Biochemist: The target is a peptidase S26 domain-containing protein from Actinomycetota, possibly a single domain of it. Its sequence is: MFGFSTVVVSGNSMSPAYNQGDFLLIRSLSGQRHTFSIGQVYLVQDPNREGVKLLKRLKESRMEHGIIRYWVEGDSKESNDSRSWGWLEGDKFVGKVLLRYRKG

The starting binder is an antibody Fv, numbered sequentially along each chain: VH: QVQLVQSGAEVKKPGSSVKVSCKASGGTSNNYFIHWVRQAPGQGLEWMGIIHIKYGGPYYNQRFKGRVTITADESTSTAYMELSSLRSEDTAVYYCARLGYGPRAVDALDVWGQGTLVTVSS VL: DIVMTQTPLSLSVTPGQPASISCRSSQSLELSDDASSLHWYLQKPGQSPQLLIYEGSNRFSGVPDRFSGSGSGTDFTLKISRVEAEDVGVYYCMQYDETPFTFGQGTKLEIK

Modelled complex:
Amino acid sequence: MFGFSTVVVSGNSMSPAYNQGDFLLIRSLSGQRHTFSIGQVYLVQDPNREGVKLLKRLKESRMEHGIIRYWVEGDSKESNDSRSWGWLEGDKFVGKVLLRYRKG
Amino acid sequence: QVQLVQSGAEVKKPGSSVKVSCKASGGTSNNYFIHWVRQAPGQGLEWMGIIHIKYGGPYYNQRFKGRVTITADESTSTAYMELSSLRSEDTAVYYCARLGYGPRAVDALDVWGQGTLVTVSS
Amino acid sequence: DIVMTQTPLSLSVTPGQPASISCRSSQSLELSDDASSLHWYLQKPGQSPQLLIYEGSNRFSGVPDRFSGSGSGTDFTLKISRVEAEDVGVYYCMQYDETPFTFGQGTKLEIK
């Protein structure tokens, strides 16, 4: 299955790496995931707002009680991310940023 | 049905530049990416970069360090790849391709141009 | 960059016999539980590459069912259950997990 999509960046949580209005190529993620790359930018499901997807960088993973949990942050100091949400499970990761093809 | 037709073979001297064209036909929109891939004689495939036909925004394999310029002309559905400061090791067949883009996997396309041989010799 | 390593680099097969080609990546290509960010291509003599297997295990349209892909994580295998004369060419794995996209070195399949 070719799982690509495109998104337009809304907001500034990943500034300066990605800015509002940027067009990104995303490799879609589906089902259960067991491996993600530290330092890469992902499209994640907001744990508090159904249907809202946000760009965040994976900063850390850890094993707790047999479950891998993930810590994500926006590059902006003002990002709403794991600093307020805490750790996420892998099912919140819905896409991986491959590249920006248009600057906003 | 989508087809990609590339410009003809070229013979170049070291230090010069080459610009290869890739014209798409048979499609209904310009909302897709074109990849550039090269293959030196007897060697494997090397990804050079990508561009969106409608929106532009080329992205390059860092291996080419500013020697490659990829552009697109939406009005003619044509992508271009220009390689500068040519060396003998740039002798290769250069392919354009529309790889795997689609909203669903079953609608994926995999279409390659016929390839353009670029020969760099003194 | 993700390094893709293929083995063997060359394979000579009697018609009707199976063939197996291995591809190993320098990092996980997991896309989901049953999909990976890996494609298999065939380049027949004098032709452009053509897609055989997408996302690790799915046959592309028009590809005969004697071709199958399997594997996960960093280890992937392309199998041909019964090699035919038209299967001659060079087989490449390609990752699209992150840029730059990279190919294995290729495996040349010949008929013995």

What is the site like?

Structural biologist: It spans strands and neighbouring loops, mixing aromatic, aliphatic and basic side chains. The starting Fv has no reliable placement on it. All structures and outcomes here are computed predictions, not laboratory measurements.

Biochemist: Each step is compared with the best design so far, the parent sequence. What does heavy-chain Arg104 to Leu do?

Structural biologist: Predicted binding is unchanged. This variant can be placed on the target, but its CDR-H3 leucine only grazes target Phe4, Ser5 and Thr6, perhaps too lightly to matter. Arginine stays.

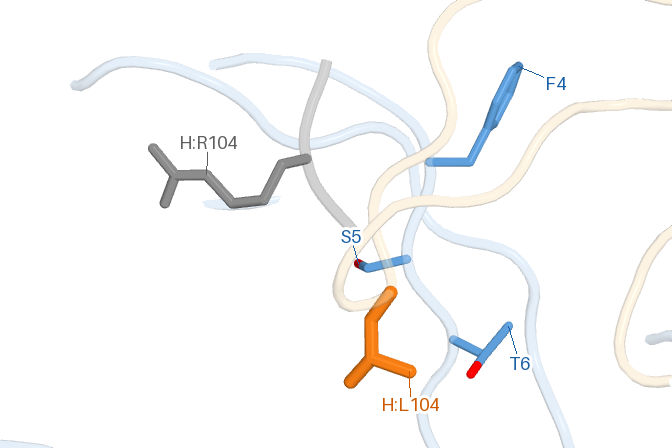
Heavy-chain Arg104 (gray, old binder overlaid on the new pose) to Leu (orange), with target Phe4, Ser5 and Thr6 (blue). In every panel, a dashed line is a polar contact in that particular model; a bond that most other predictions lack is treated as absent in the text.

Biochemist: And light-chain Asp33 to Asn, in CDR-L1?

Structural biologist: That is a predicted loss, so aspartate stays. The mutation removes a negative charge while keeping the shape, but neither version docks reliably enough to show why that matters.

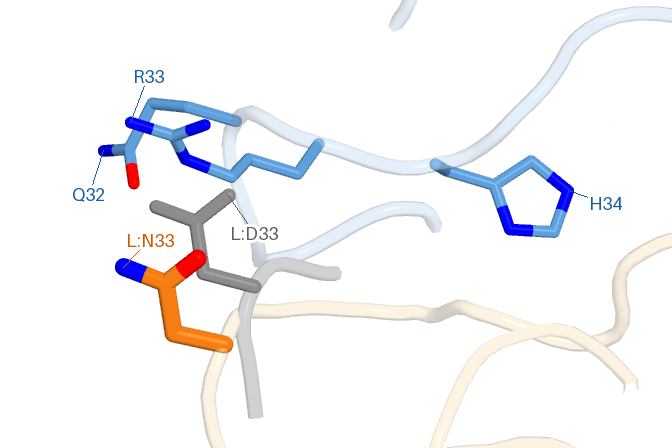
Light-chain Asp33 to Asn, with target Gln32, Arg33 and His34.

Biochemist: What about heavy-chain Tyr59 to Arg, in CDR-H2?

Structural biologist: It is expected to reduce affinity and is dropped. Trading an aromatic ring for a positive charge may suit a greasy, basic site poorly, though no dependable pose supports that inference.

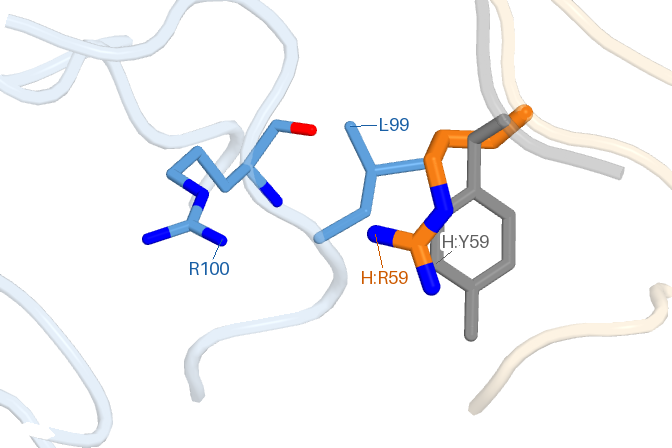
Heavy-chain Tyr59 to Arg, with target Leu99 and Arg100.

Biochemist: Light-chain Glu55 to Val, in CDR-L2?

Structural biologist: Predicted binding is about the same, and the parent sequence stands. Placement is uncertain with either the acid or the small hydrophobic residue.

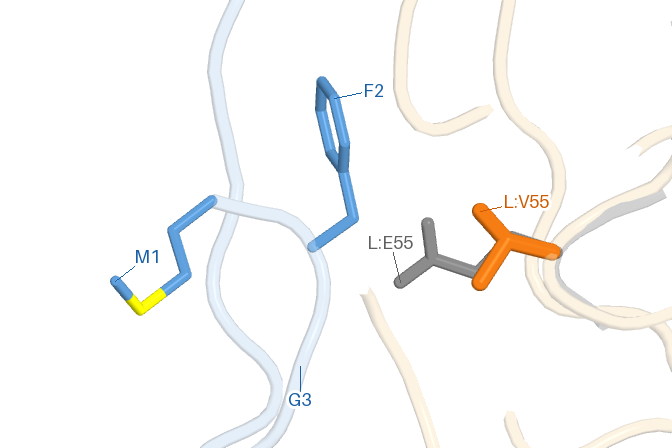
Light-chain Glu55 to Val, with target Met1, Phe2 and Gly3.

Biochemist: How does light-chain Phe101 to Arg fare?

Structural biologist: It gives a poorer predicted binder, so phenylalanine stays. CDR-L3 may need a hydrophobic group here, but both complexes are too uncertain to assign contacts.

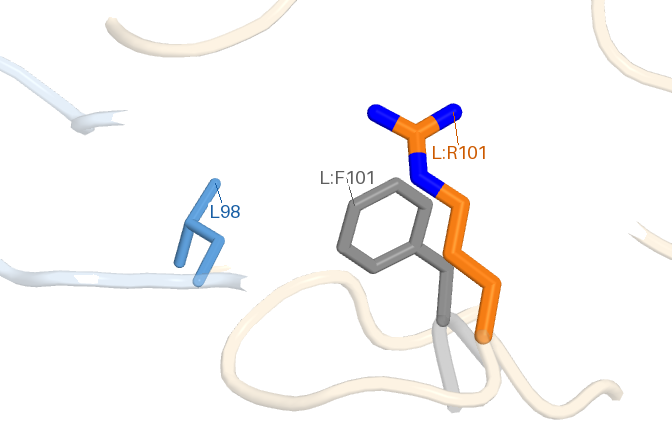
Light-chain Phe101 to Arg, with target Leu98.

Biochemist: And light-chain Tyr96 to Arg, in the same loop?

Structural biologist: That is predicted to diminish binding and is set aside. Again a cation replaces a ring, with no trustworthy pose to explain the result.

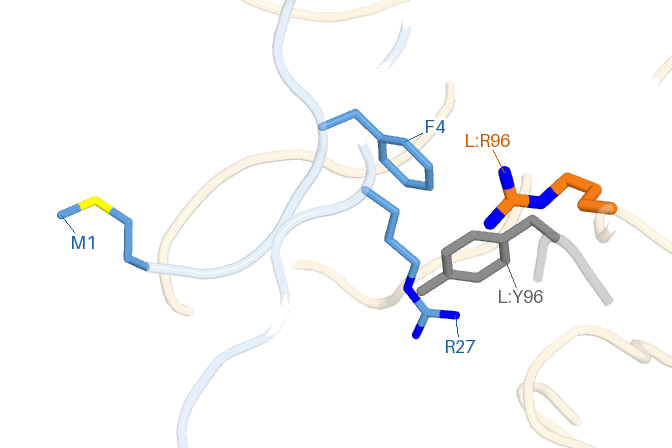
Light-chain Tyr96 to Arg, with target Met1, Phe4 and Arg27.

Biochemist: What about light-chain Asp33 to His?

Structural biologist: Predicted binding is unchanged, and aspartate remains. The docking is still unresolved. Since histidine is also mostly neutral, lost charge alone seems unlikely to explain the asparagine result.

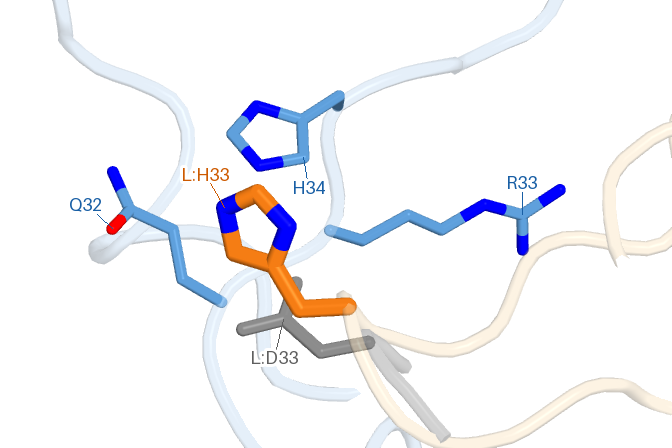
Light-chain Asp33 to His, with target Gln32, Arg33 and His34.

Biochemist: Heavy-chain Pro58 to Ala, in CDR-H2?

Structural biologist: It is expected to enhance affinity and enters the parent sequence. The Fv now adopts a credible pose, with a backbone-to-backbone hydrogen bond from heavy-chain Ala58 to Tyr101 in a target strand. Proline lacks an amide hydrogen and restricts the backbone, so replacing it plausibly lets the loop pair with that strand.

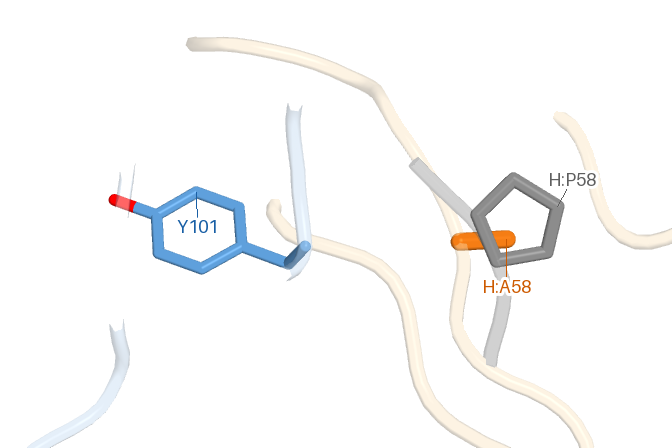
Heavy-chain Pro58 to Ala, with target Tyr101.

Biochemist: What happens with heavy-chain Gly102 to Val, in CDR-H3?

Structural biologist: Predicted binding is reduced, so glycine stays. Glycine brushes target Phe4, whereas valine brushes target Met1. Heavy-chain Asp107 loses its packing against target Phe4, and light-chain Glu30 and Asp33 lose hydrogen bonds to target His34. The branched side chain may shift the whole Fv.

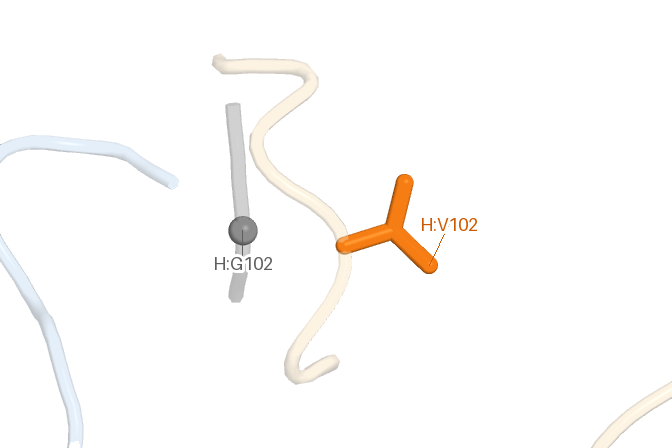
Heavy-chain Gly102 to Val, with the old binder overlaid on the new pose and no target residue near enough to draw.

Biochemist: And light-chain Leu31 to Asn, in CDR-L1?

Structural biologist: There is no clear predicted change, and leucine is retained. Leucine lies against target Phe2 and Arg27, asparagine against target Arg27 and Leu29. Light-chain Ser32 gains contact with target Ser30, while the hydrogen bonds from light-chain Glu30 and Asp33 to target His34 disappear. These changes may offset each other.

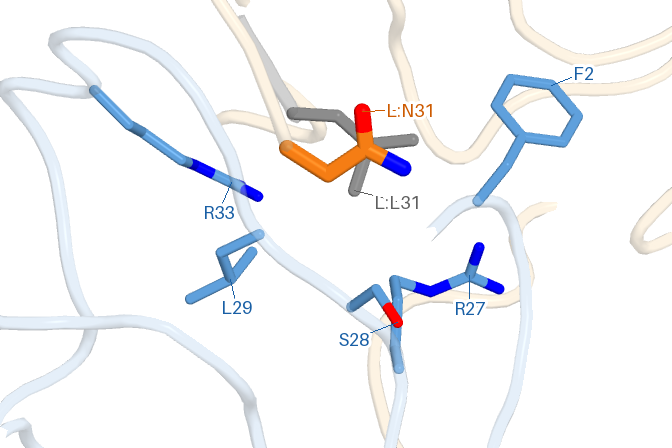
Light-chain Leu31 to Asn, with target Phe2, Arg27, Ser28, Leu29 and Arg33.

Biochemist: Heavy-chain Asp107 to Trp, in CDR-H3?

Structural biologist: Predicted affinity holds level, so the parent sequence stands. Both residues rest on target Gly3 and Phe4, but tryptophan gives up a salt bridge to target Arg27. The same hydrogen bonds to target His34 go, as does contact between heavy-chain Tyr101 and target Phe4. The large ring may compensate by burying more surface.

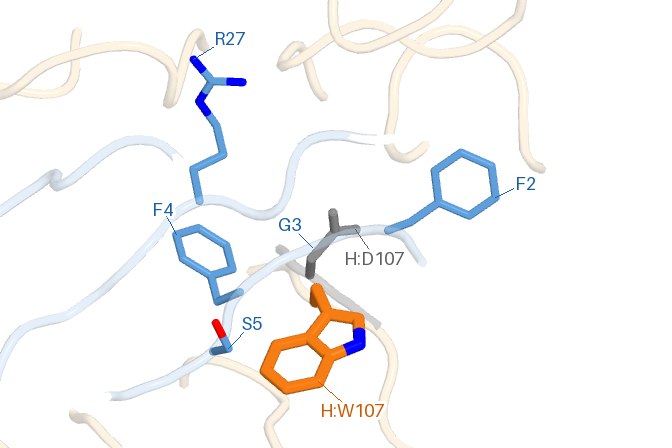
Heavy-chain Asp107 to Trp, with target Phe2, Gly3, Phe4, Ser5 and Arg27.

Biochemist: What does heavy-chain Tyr101 to Leu do in that loop?

Structural biologist: It is predicted to boost binding and is carried forward. Tyrosine meets target Phe4, while leucine lies along Phe4, Ser5 and Thr6, suggesting a closer fit to that strand. Light-chain Thr99 also gains a hydrogen bond to the backbone of target Leu98. In exchange, heavy-chain Asp107 leaves target Phe4, and light-chain Glu30 loses its bond to the backbone of target His34.

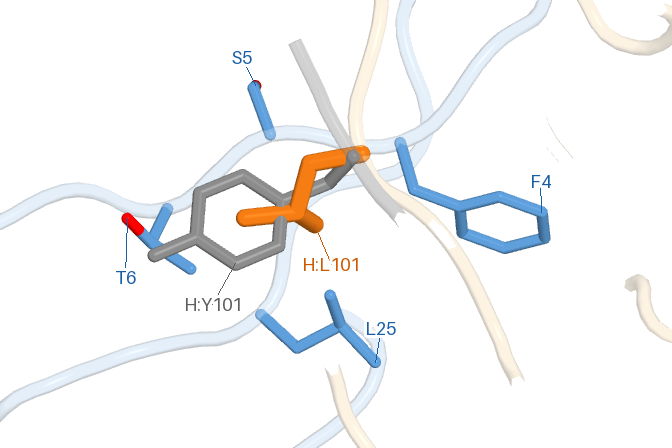
Heavy-chain Tyr101 to Leu, with target Phe4, Ser5, Thr6 and Leu25.

Biochemist: How about heavy-chain Tyr55 to Arg, in CDR-H2?

Structural biologist: Predicted binding is essentially unchanged, so tyrosine stays. Both residues contact target Phe23 and hydrogen-bond through their backbone to target Arg102. Arginine adds hydrogen bonds to target Thr6 and Tyr101, and CDR-L1 gains contacts with target Gln32 and His34. However, light-chain Asp97 loses a salt bridge to target Arg27, which may cancel the benefit.

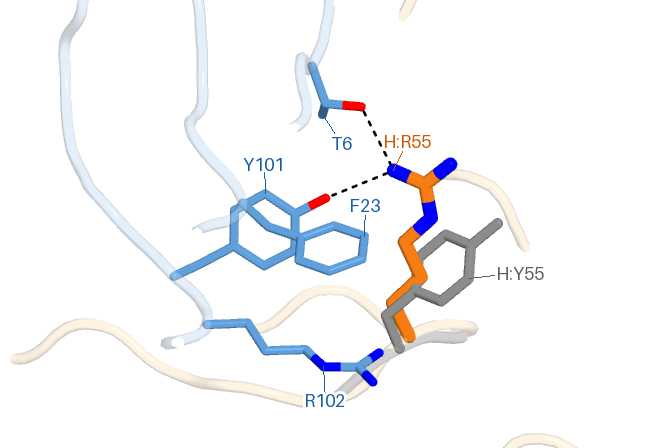
Heavy-chain Tyr55 to Arg, with target Thr6, Phe23, Tyr101 and Arg102.

Biochemist: And next door, heavy-chain Gly56 to Leu?

Structural biologist: The mutation is predicted to be neutral and is not kept. Glycine skims target Tyr101, and leucine finds no consistent partner, so its bulk apparently goes unused. Heavy-chain Tyr55 trades its backbone bond to target Arg102 for packing against target Tyr101.

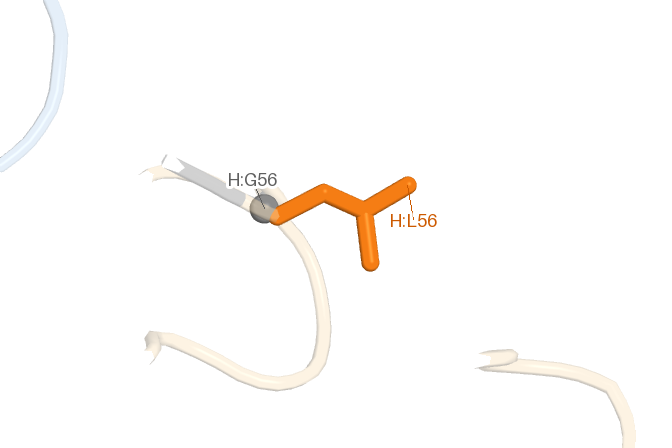
Heavy-chain Gly56 to Leu, with no target residue near enough to draw.

Biochemist: Light-chain Ser37 to Asp, in CDR-L1?

Structural biologist: This step is a predicted gain and updates the parent sequence. Serine scarcely reaches target Arg27, whereas aspartate forms a salt bridge with it. Heavy-chain Asp107 also picks up a bridge to that arginine and settles against target Phe2 and Phe4. The charge pairing probably helps outweigh the contacts lost between heavy-chain Phe33 and Leu101 and target Thr6, and between light-chain Tyr96 and target Arg27.

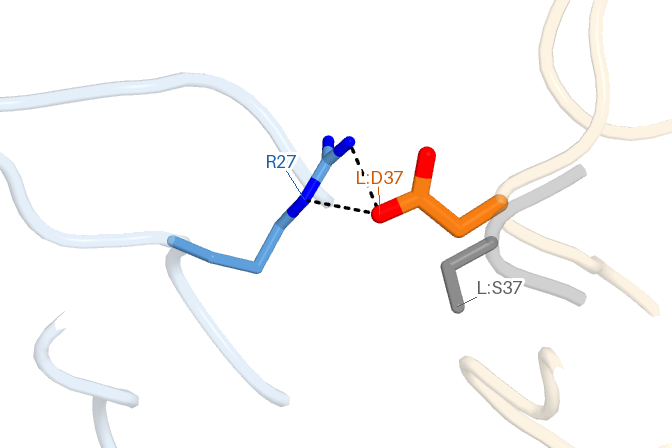
Light-chain Ser37 to Asp, with target Arg27.

Biochemist: What about light-chain Tyr96 to Leu, in CDR-L3?

Structural biologist: Predicted binding is improved, and leucine is kept. Both residues sit against target Phe4, so the contacts do not explain the difference. A compact hydrophobic group may fit that ring better, consistent with the predicted loss for arginine here in an earlier parent sequence.

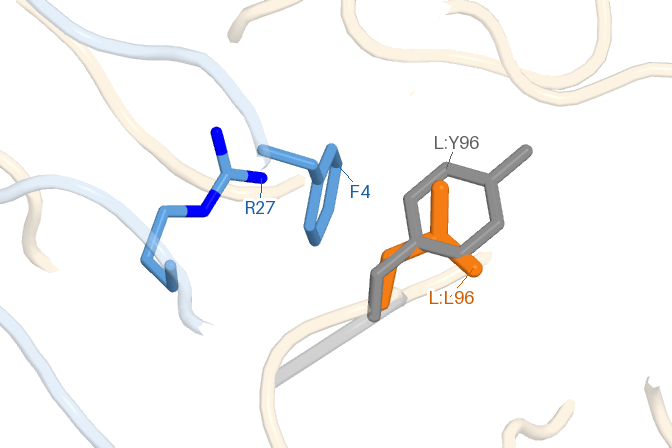
Light-chain Tyr96 to Leu, with target Phe4 and Arg27.

Biochemist: Which design comes out best overall?

Structural biologist: The one combining heavy-chain Pro58 to Ala and Tyr101 to Leu with light-chain Ser37 to Asp and Tyr96 to Leu. It is a far better predicted binder than the start, with a confidently modelled interface. Its sequence is: VH: QVQLVQSGAEVKKPGSSVKVSCKASGGTSNNYFIHWVRQAPGQGLEWMGIIHIKYGGAYYNQRFKGRVTITADESTSTAYMELSSLRSEDTAVYYCARLGLGPRAVDALDVWGQGTLVTVSS VL: DIVMTQTPLSLSVTPGQPASISCRSSQSLELSDDASDLHWYLQKPGQSPQLLIYEGSNRFSGVPDRFSGSGSGTDFTLKISRVEAEDVGVYYCMQLDETPFTFGQGTKLEIK

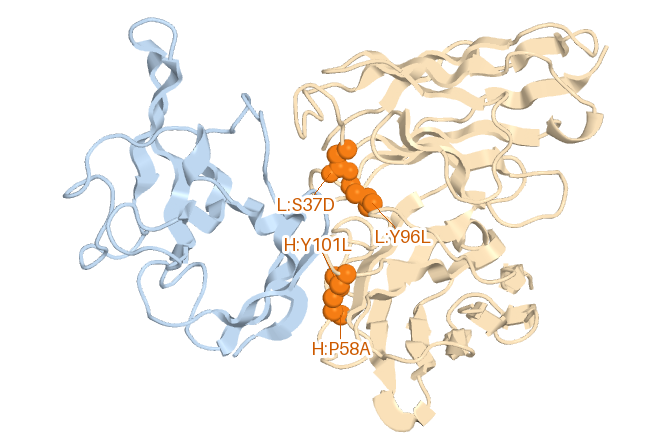
The final complex, with the target pale blue, the binder pale orange and side chains that differ from the start as orange spheres.

Biochemist: So what does this target want from a binder?

Structural biologist: The predictions favor aliphatic side chains around target Phe4, supplied by heavy-chain Leu99 and Leu101 and light-chain Leu96. They favor acids facing the basic residues: light-chain Asp37 and heavy-chain Asp107 at target Arg27, and light-chain Asp97 at target Lys96. Small residues suit the places where backbones pair, with heavy-chain Ala58 at target Tyr101 and heavy-chain Gly102 at target Phe4.

Heavy-chain Phe33, Ile50 and Tyr59 and light-chain Phe101 cover the hydrophobic patch of target Leu25, Leu98, Leu99 and Tyr101, while light-chain Glu30 and Asp33 offer polar partners to the loop around target His34. Several of these roles rest on the modelled structure alone.

The predictions argue against proline at heavy-chain 58, valine at heavy-chain 102, asparagine at light-chain 33, and arginine at heavy-chain 59 or light-chain 96 or 101, where the final model has hydrophobic packing.